The target is an AsnC family protein from Palleronia, or possibly one domain of it. The binder is a 126-residue nanobody, and both chains are numbered sequentially.

Target sequence: MMNCVFIHLRCRPGSTYRVADALALKELHSELYSTSGDWDLLMKVYIPEGQDVGRFINDNFLDIEDIERSLTTLTFKAF

Starting nanobody: QVQLQESGGGLVQAGGSLRLSCAASGSSSVINLMGWYRQAPGKEREFVAGIAINGRTNYADSVKGRFTISRDNAKNTVYLQMNSLKPEDTAVYYCAVGLEFYYNGDLDPEEDYDYWGQGTQVTVSS

A model of the two together, with the target as the first chain:
């Protein structure tokens, strides 16, 4: 079973599309959007049940240099 | 609305040990930064130790080698093992958490911590 999370990403100025391309190569997300406001990207990701969500995200995003900040929103139920 | 509850404080003789715990509840986000600050009477609040979700830790120079920070992500709980306590360690200890992950950030800026506990008193007698 997979847990769904939403990951907000803040990218270095001018790098949002480079980050989106790098994320596409990771093949982690089901959906990826650019957004307005304090965040540049919003990503929907399914995480295998039983996997530490923080470690999963940390292991997969460490090598994308233009990501400055992230915030990961947990979900509990789909409607 | 993250709520933090510290426990484990108290009175201990110099050279003794205490283990502080802080449980976070109510977060709909992964908690990336967890840390401990302290404030002694008449002093500004100071950083003690921090731990990031990626396992990186940092300690104030005054506690290095004596204090160990750790976290249990399943329980959203941060711990501070305090050994070889000195009277100078007497303070109110505050846990704090930050929701955002800072890929190249330091662990000790107070502005990176979004939620703060009420504090627990640690008193080290001579």

The site centres on a target strand running from Glu68 to Thr73, with a neighbouring helix and loops. The binder's CDR1 and CDR3 loops form backbone hydrogen bonds along this stretch, while CDR2 meets the helix. All structures and changes in binding here come from computation, not measurement.

## Trial 1: CDR1 and CDR2

In p.Ser29Gly/p.Ile53Val, the old serine grazes target Leu71 through Leu74, and the isoleucine rests on target Gly54. It seems from the prediction that this variant binds far less strongly than the starting design. No reliable bound arrangement emerges, so contacts cannot explain the loss.

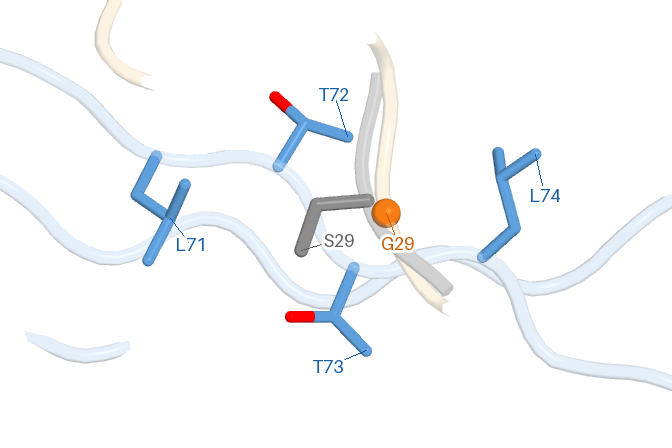
The p.Ser29Gly edit beside target Leu71 through Leu74, with the old side chain gray, the new orange and target residues blue. Dashes in these pictures mark polar contacts in a single prediction; the text counts only contacts that most of the models share.

## Trial 2: CDR1 and CDR3

The pair p.Ser29His/p.Tyr102Phe replaces the same serine and a tyrosine lying against target Arg69. Relative to the running best, it strengthens the predicted association and is carried forward. His29 covers target Leu71, Thr72 and Thr73 and hydrogen-bonds to the last, while Phe102 stays against the arginine. Histidine's reach and polar ring plausibly help, although neither edit is isolated.

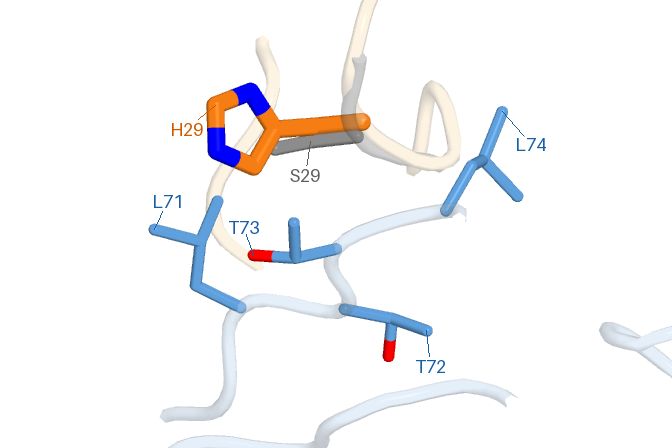
The p.Ser29His edit beside target Leu71 through Leu74.

## Trial 3: Adjacent CDR3 rings

The edits p.Phe101Gly/p.Phe102Gly remove rings touching target Ile57 and Arg69, respectively. Predicted binding weakens. Gly101 keeps the backbone bond to target Ser70, but the ring contacts vanish and binder Tyr103 releases target Glu68. Lost packing and a more flexible loop probably outweigh contacts gained elsewhere.

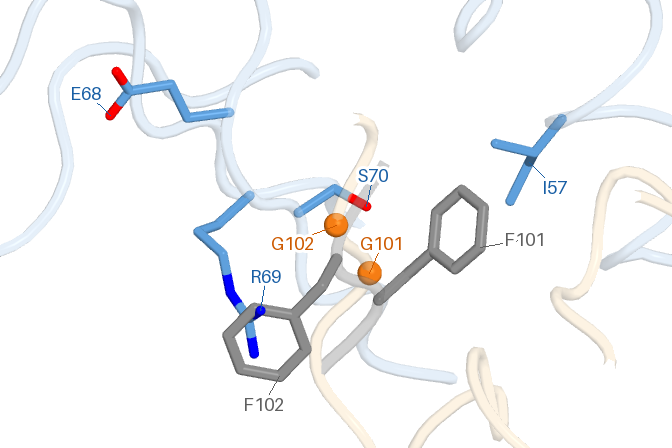
The p.Phe101Gly/p.Phe102Gly edits with target Ile57, Glu68, Arg69 and Ser70.

## Trial 4: Positions 28 and 103

In p.Ser28Arg/p.Tyr103Asn, the serine's backbone bonds to target Leu74, and the tyrosine spans target Phe61 and Ile67 through Ser70. The edits render the binder about equally potent in predicted binding, and the running best stands. Arg28 keeps the backbone bond, and Asn103 hydrogen-bonds to the backbone of target Glu65 and Ile67, perhaps offsetting the missing ring.

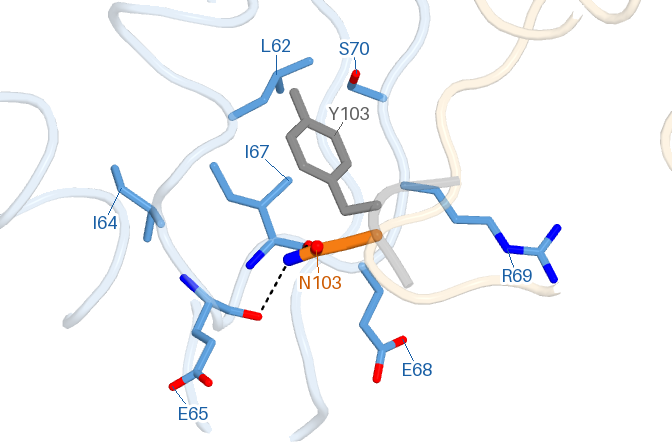
The p.Tyr103Asn edit with target Glu65, Ile67, Glu68 and their neighbours.

## Trial 5: Amides in CDR1

The pair p.Ser28Asn/p.Val30Asn changes that serine and a valine nestled among target Val53, Thr72 and Leu74. Relative to the running best, computed binding deteriorates sharply. The backbone bonds survive, but Asn30 loses target Leu74, and binder His29 and Tyr103 lose side-chain hydrogen bonds. A polar amide probably suits this largely hydrophobic patch poorly.

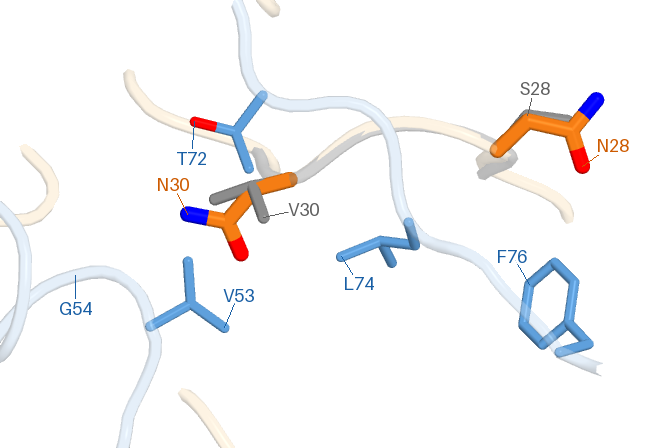
The p.Ser28Asn/p.Val30Asn edits with target Val53, Thr72 and Leu74.

## Trial 6: Positions 29 and 100

The edits p.His29Ser/p.Glu100Gln replace the histidine bonded to target Thr73 and a glutamate that touches target Trp39 and forms a salt bridge with target Arg69. With these in place, the modelled binder appears to underperform the running best badly. Ser29 only skims the strand, and Gln100 offers the arginine a neutral hydrogen bond. Either loss could contribute.

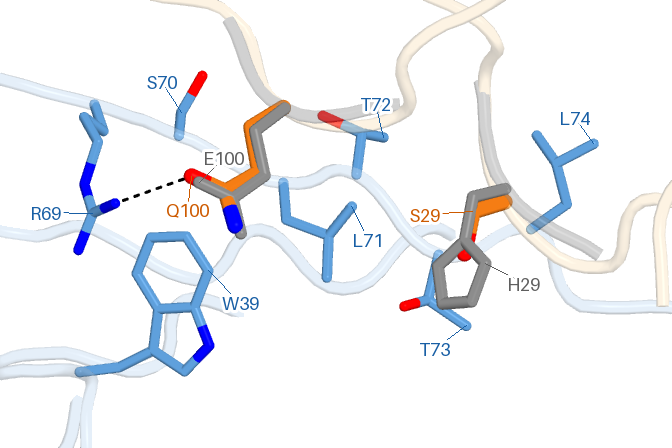
The p.His29Ser/p.Glu100Gln edits with target Trp39, Arg69 and Thr73.

## Trial 7: Positions 28 and 52

In p.Ser28Ile/p.Ala52Leu, the serine bonds to target Leu74 through its backbone, and the alanine makes no lasting target contact. The variant is predicted to bind more strongly and becomes the running best. Neither new side chain engages the target, but salt bridges appear from binder Glu100 to target Arg10 and binder Asp112 to target Arg69, while His29 and Tyr103 shed some contacts. The benefit may be indirect, through loop positioning.

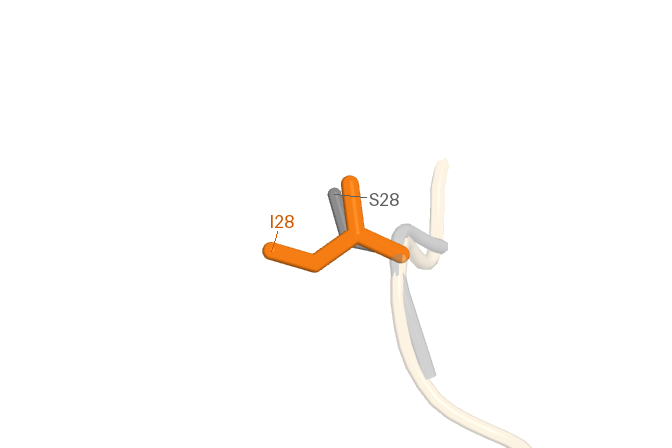
The p.Ser28Ile edit, with no target residue near enough to draw.

## Trial 8: Positions 28 and 101

The pair p.Ile28Gln/p.Phe101Asp replaces the isoleucine, backbone-bonded to target Leu74, and a ring now touching target Ile57 and Leu62. Relative to the running best, it greatly weakens the predicted association. Backbone bonds persist, but Asp101 abandons those hydrophobic partners, which are likely poor neighbours for a charge.

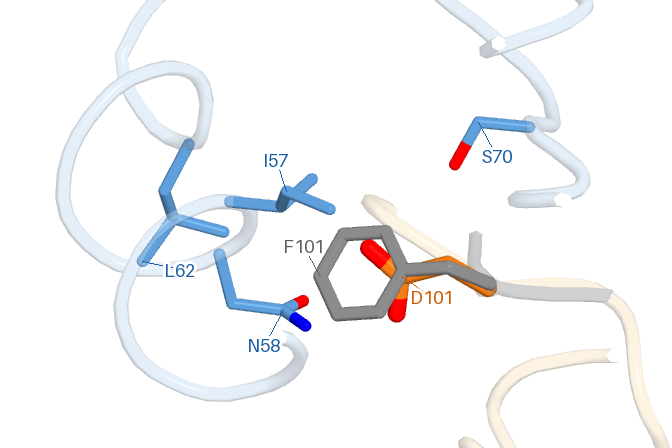
The p.Phe101Asp edit with target Ile57, Leu62 and Ser70.

## Trial 9: Leucines in CDR3

The edits p.Glu100Leu/p.Phe101Leu replace the glutamate paired with target Arg10 and Arg69, and the same ring. Computed binding weakens greatly. Leu100 touches target Trp39 and Leu71 but cannot form salt bridges, and binder Asp112 also loses its bridge. Leu101 keeps target Leu62 but misses Ile57. Hydrophobic contact seems a poor substitute for charge pairing here.

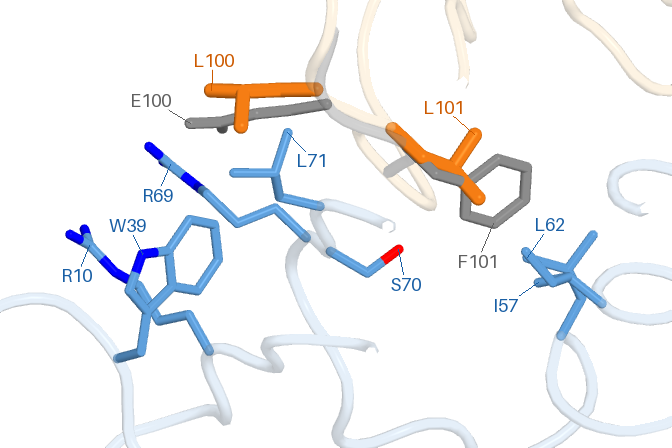
The p.Glu100Leu/p.Phe101Leu edits with target Arg10, Trp39, Ile57, Leu62 and Arg69.

## Trial 10: Aromatics at 53 and 101

In p.Ile53Trp/p.Phe101Tyr, the isoleucine touches target Val53 and Gly54, and the phenylalanine target Ile57 and Leu62. The edits render the binder less potent in predicted binding. Trp53 trades target Val53 for Arg55 and Asn58, which binder Asn54 releases, and Tyr101 loses target Ile57. Extra bulk may disturb the fit against the helix.

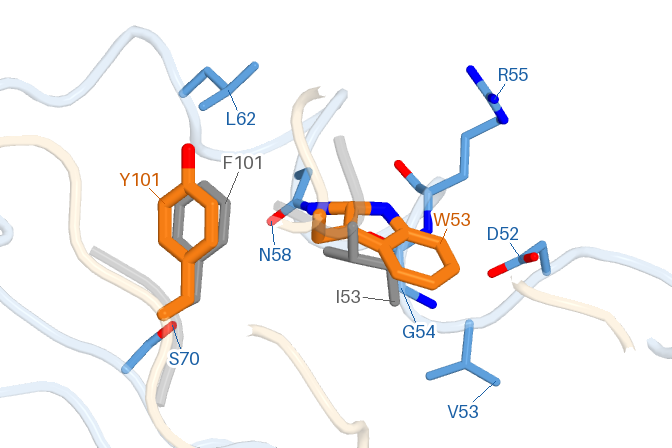
The p.Ile53Trp/p.Phe101Tyr edits with target Val53, Gly54, Arg55, Asn58 and Leu62.

## Trial 11: The flanks of CDR3

The pair p.Leu99Tyr/p.Asp112Ile changes a leucine brushing target Ser70 and Leu71, and the aspartate paired with target Arg69. Relative to the running best, predicted binding deteriorates steeply. Tyr99 meets target Leu71, Ile112 disengages, and the binder shifts. Its Glu100 loses target Arg10 and Trp39, and Phe101 its backbone bond. Crowding, lost charge or both could be responsible.

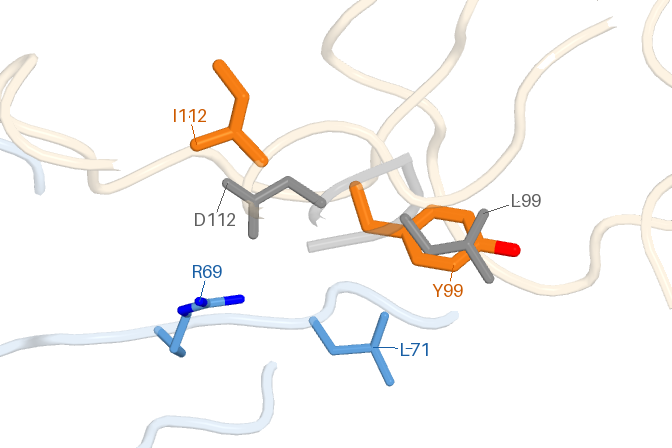
The p.Leu99Tyr/p.Asp112Ile edits with target Arg69 and Leu71.

## Trial 12: Charges at 27 and 103

In p.Ser27Asp/p.Tyr103Lys, the serine grazes target Leu74, while the tyrosine touches target Leu62 and is backbone-bonded to target Glu68. The modelled variant appears to underperform the running best. Asp27 makes no lasting contact, and Lys103 bonds to the backbone of target Leu62 and Ile64. Binder His29 loses its hydrogen bond and Glu100 its bridge to target Arg10, which may explain the decline.

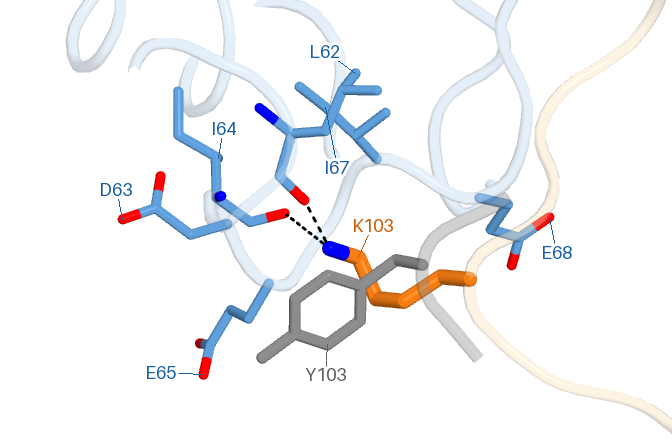
The p.Tyr103Lys edit with target Leu62, Ile64, Glu65 and Glu68.

## Trial 13: Positions 28 and 112

The edits p.Ile28Gly/p.Asp112Ser shrink the isoleucine backbone-bonded to target Leu74 and the aspartate paired with target Arg69. The variant is expected to bind less strongly than the running best. Gly28 keeps its bond, but Ser112 disengages and binder Glu100 loses target Arg10. As in trial 11, this suggests that Asp112 supports a wider charge network.

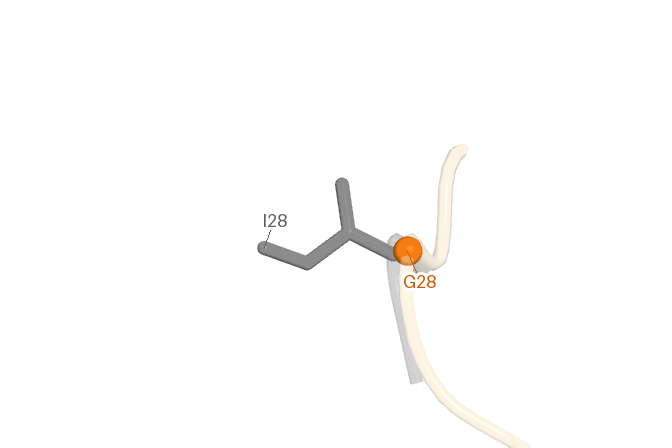
The p.Ile28Gly edit, with no target residue within drawing range.

## Trial 14: Positions 100 and 101

The pair p.Glu100Phe/p.Phe101Asn replaces the glutamate bridging target Arg10 and Arg69 and the ring against target Ile57 and Leu62. It greatly weakens the computed association. Phe100 touches target Trp39, Arg69 and Leu71 without pairing charges, and Asn101 keeps only its backbone bond. Each position probably receives the chemistry that better suits the other.

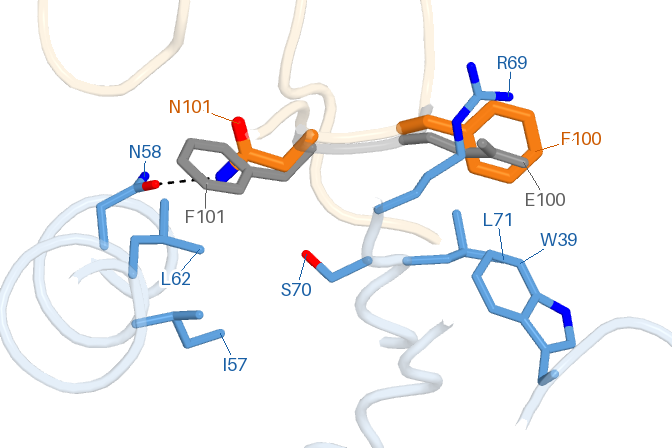
The p.Glu100Phe/p.Phe101Asn edits with target Trp39, Ile57, Leu62, Arg69 and Leu71.

## Trial 15: Around target Leu71

In p.His29Trp/p.Leu99Val, the histidine touches target Leu71 and bonds to target Thr73, while the leucine brushes target Ser70 and Leu71. Predicted binding weakens. Both replacements lie against target Leu71, but Trp29 loses the threonine. That loss may matter more than the contacts binder Phe101 and Tyr103 gain.

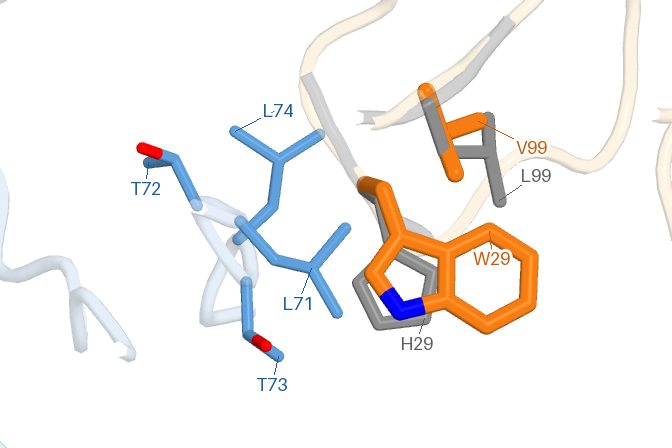
The p.His29Trp/p.Leu99Val edits beside target Leu71 through Leu74.

## Trial 16: Positions 28 and 102

The edits p.Ile28Thr/p.Phe102Leu change the residue backbone-bonded to target Leu74 and the ring against target Arg69. They render the binder more potent in predicted binding and are carried forward. Both contacts persist, while binder Tyr103 regains target Phe61, Arg69 and its hydrogen bond to target Ser70. A smaller neighbour may let the tyrosine settle, though Thr28 could also contribute.

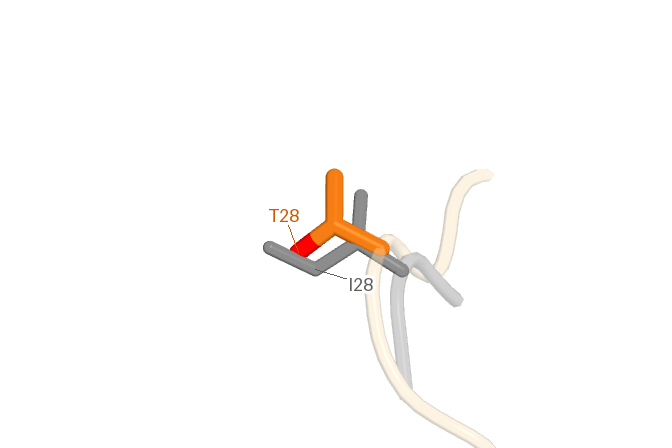
The p.Ile28Thr edit, with no target residue close enough to show.

## Trial 17: Positions 99 and 102

The pair p.Leu99Val/p.Leu102Phe replaces leucines that skim target Ser70 and Leu71 and rest on target Arg69, respectively. Relative to the running best, computed binding deteriorates sharply. Val99 meets target Leu71 and Phe102 keeps the arginine, but binder Ile53, Asn54 and Tyr103 lose contacts. These scattered losses leave the cause unclear.

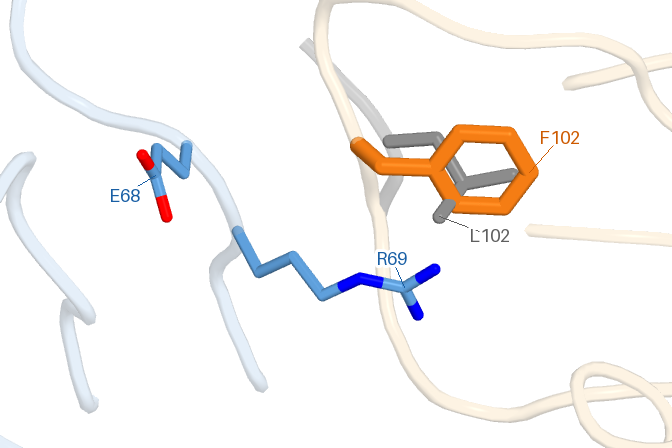
The p.Leu102Phe edit with target Glu68 and Arg69.

## What the target wants

The best design comes from trial 16 and carries p.Ser28Thr/p.Ser29His/p.Ala52Leu/p.Tyr102Leu. It is predicted to bind far more strongly than the starting nanobody, with a confidently modelled interface.

Final nanobody: QVQLQESGGGLVQAGGSLRLSCAASGSTHVINLMGWYRQAPGKEREFVAGILINGRTNYADSVKGRFTISRDNAKNTVYLQMNSLKPEDTAVYYCAVGLEFLYNGDLDPEEDYDYWGQGTQVTVSS

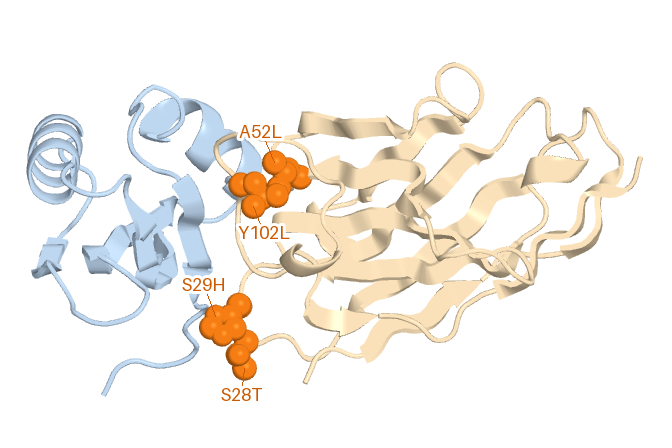
The final complex, with the target pale blue, the binder pale orange and side chains differing from the start as orange spheres.

Because the edits come in pairs, individual preferences remain inferences. The predictions favor keeping the backbone bonds from binder positions 28, 30, 101 and 103 to target Leu74, Thr72, Ser70 and Glu68. Around these, they favor histidine at 29 for target Thr73, a small hydrophobic residue at 30, isoleucine at 53 against the helix, and phenylalanine at 101 for target Ile57 and Leu62. Acidic side chains at 100 and 112 complement target Arg10 and Arg69.

The best design has leucine at 102 and tyrosine at 103, although a variant with Asn103 holds level in the predictions. Position 28 keeps its backbone bond with every side chain tried. The changes to avoid are those accompanying predicted losses: neutralizing the acidic residues, making 30 or 101 polar, stripping CDR3 side chains to glycine, and replacing His29, Ile53 or Leu99.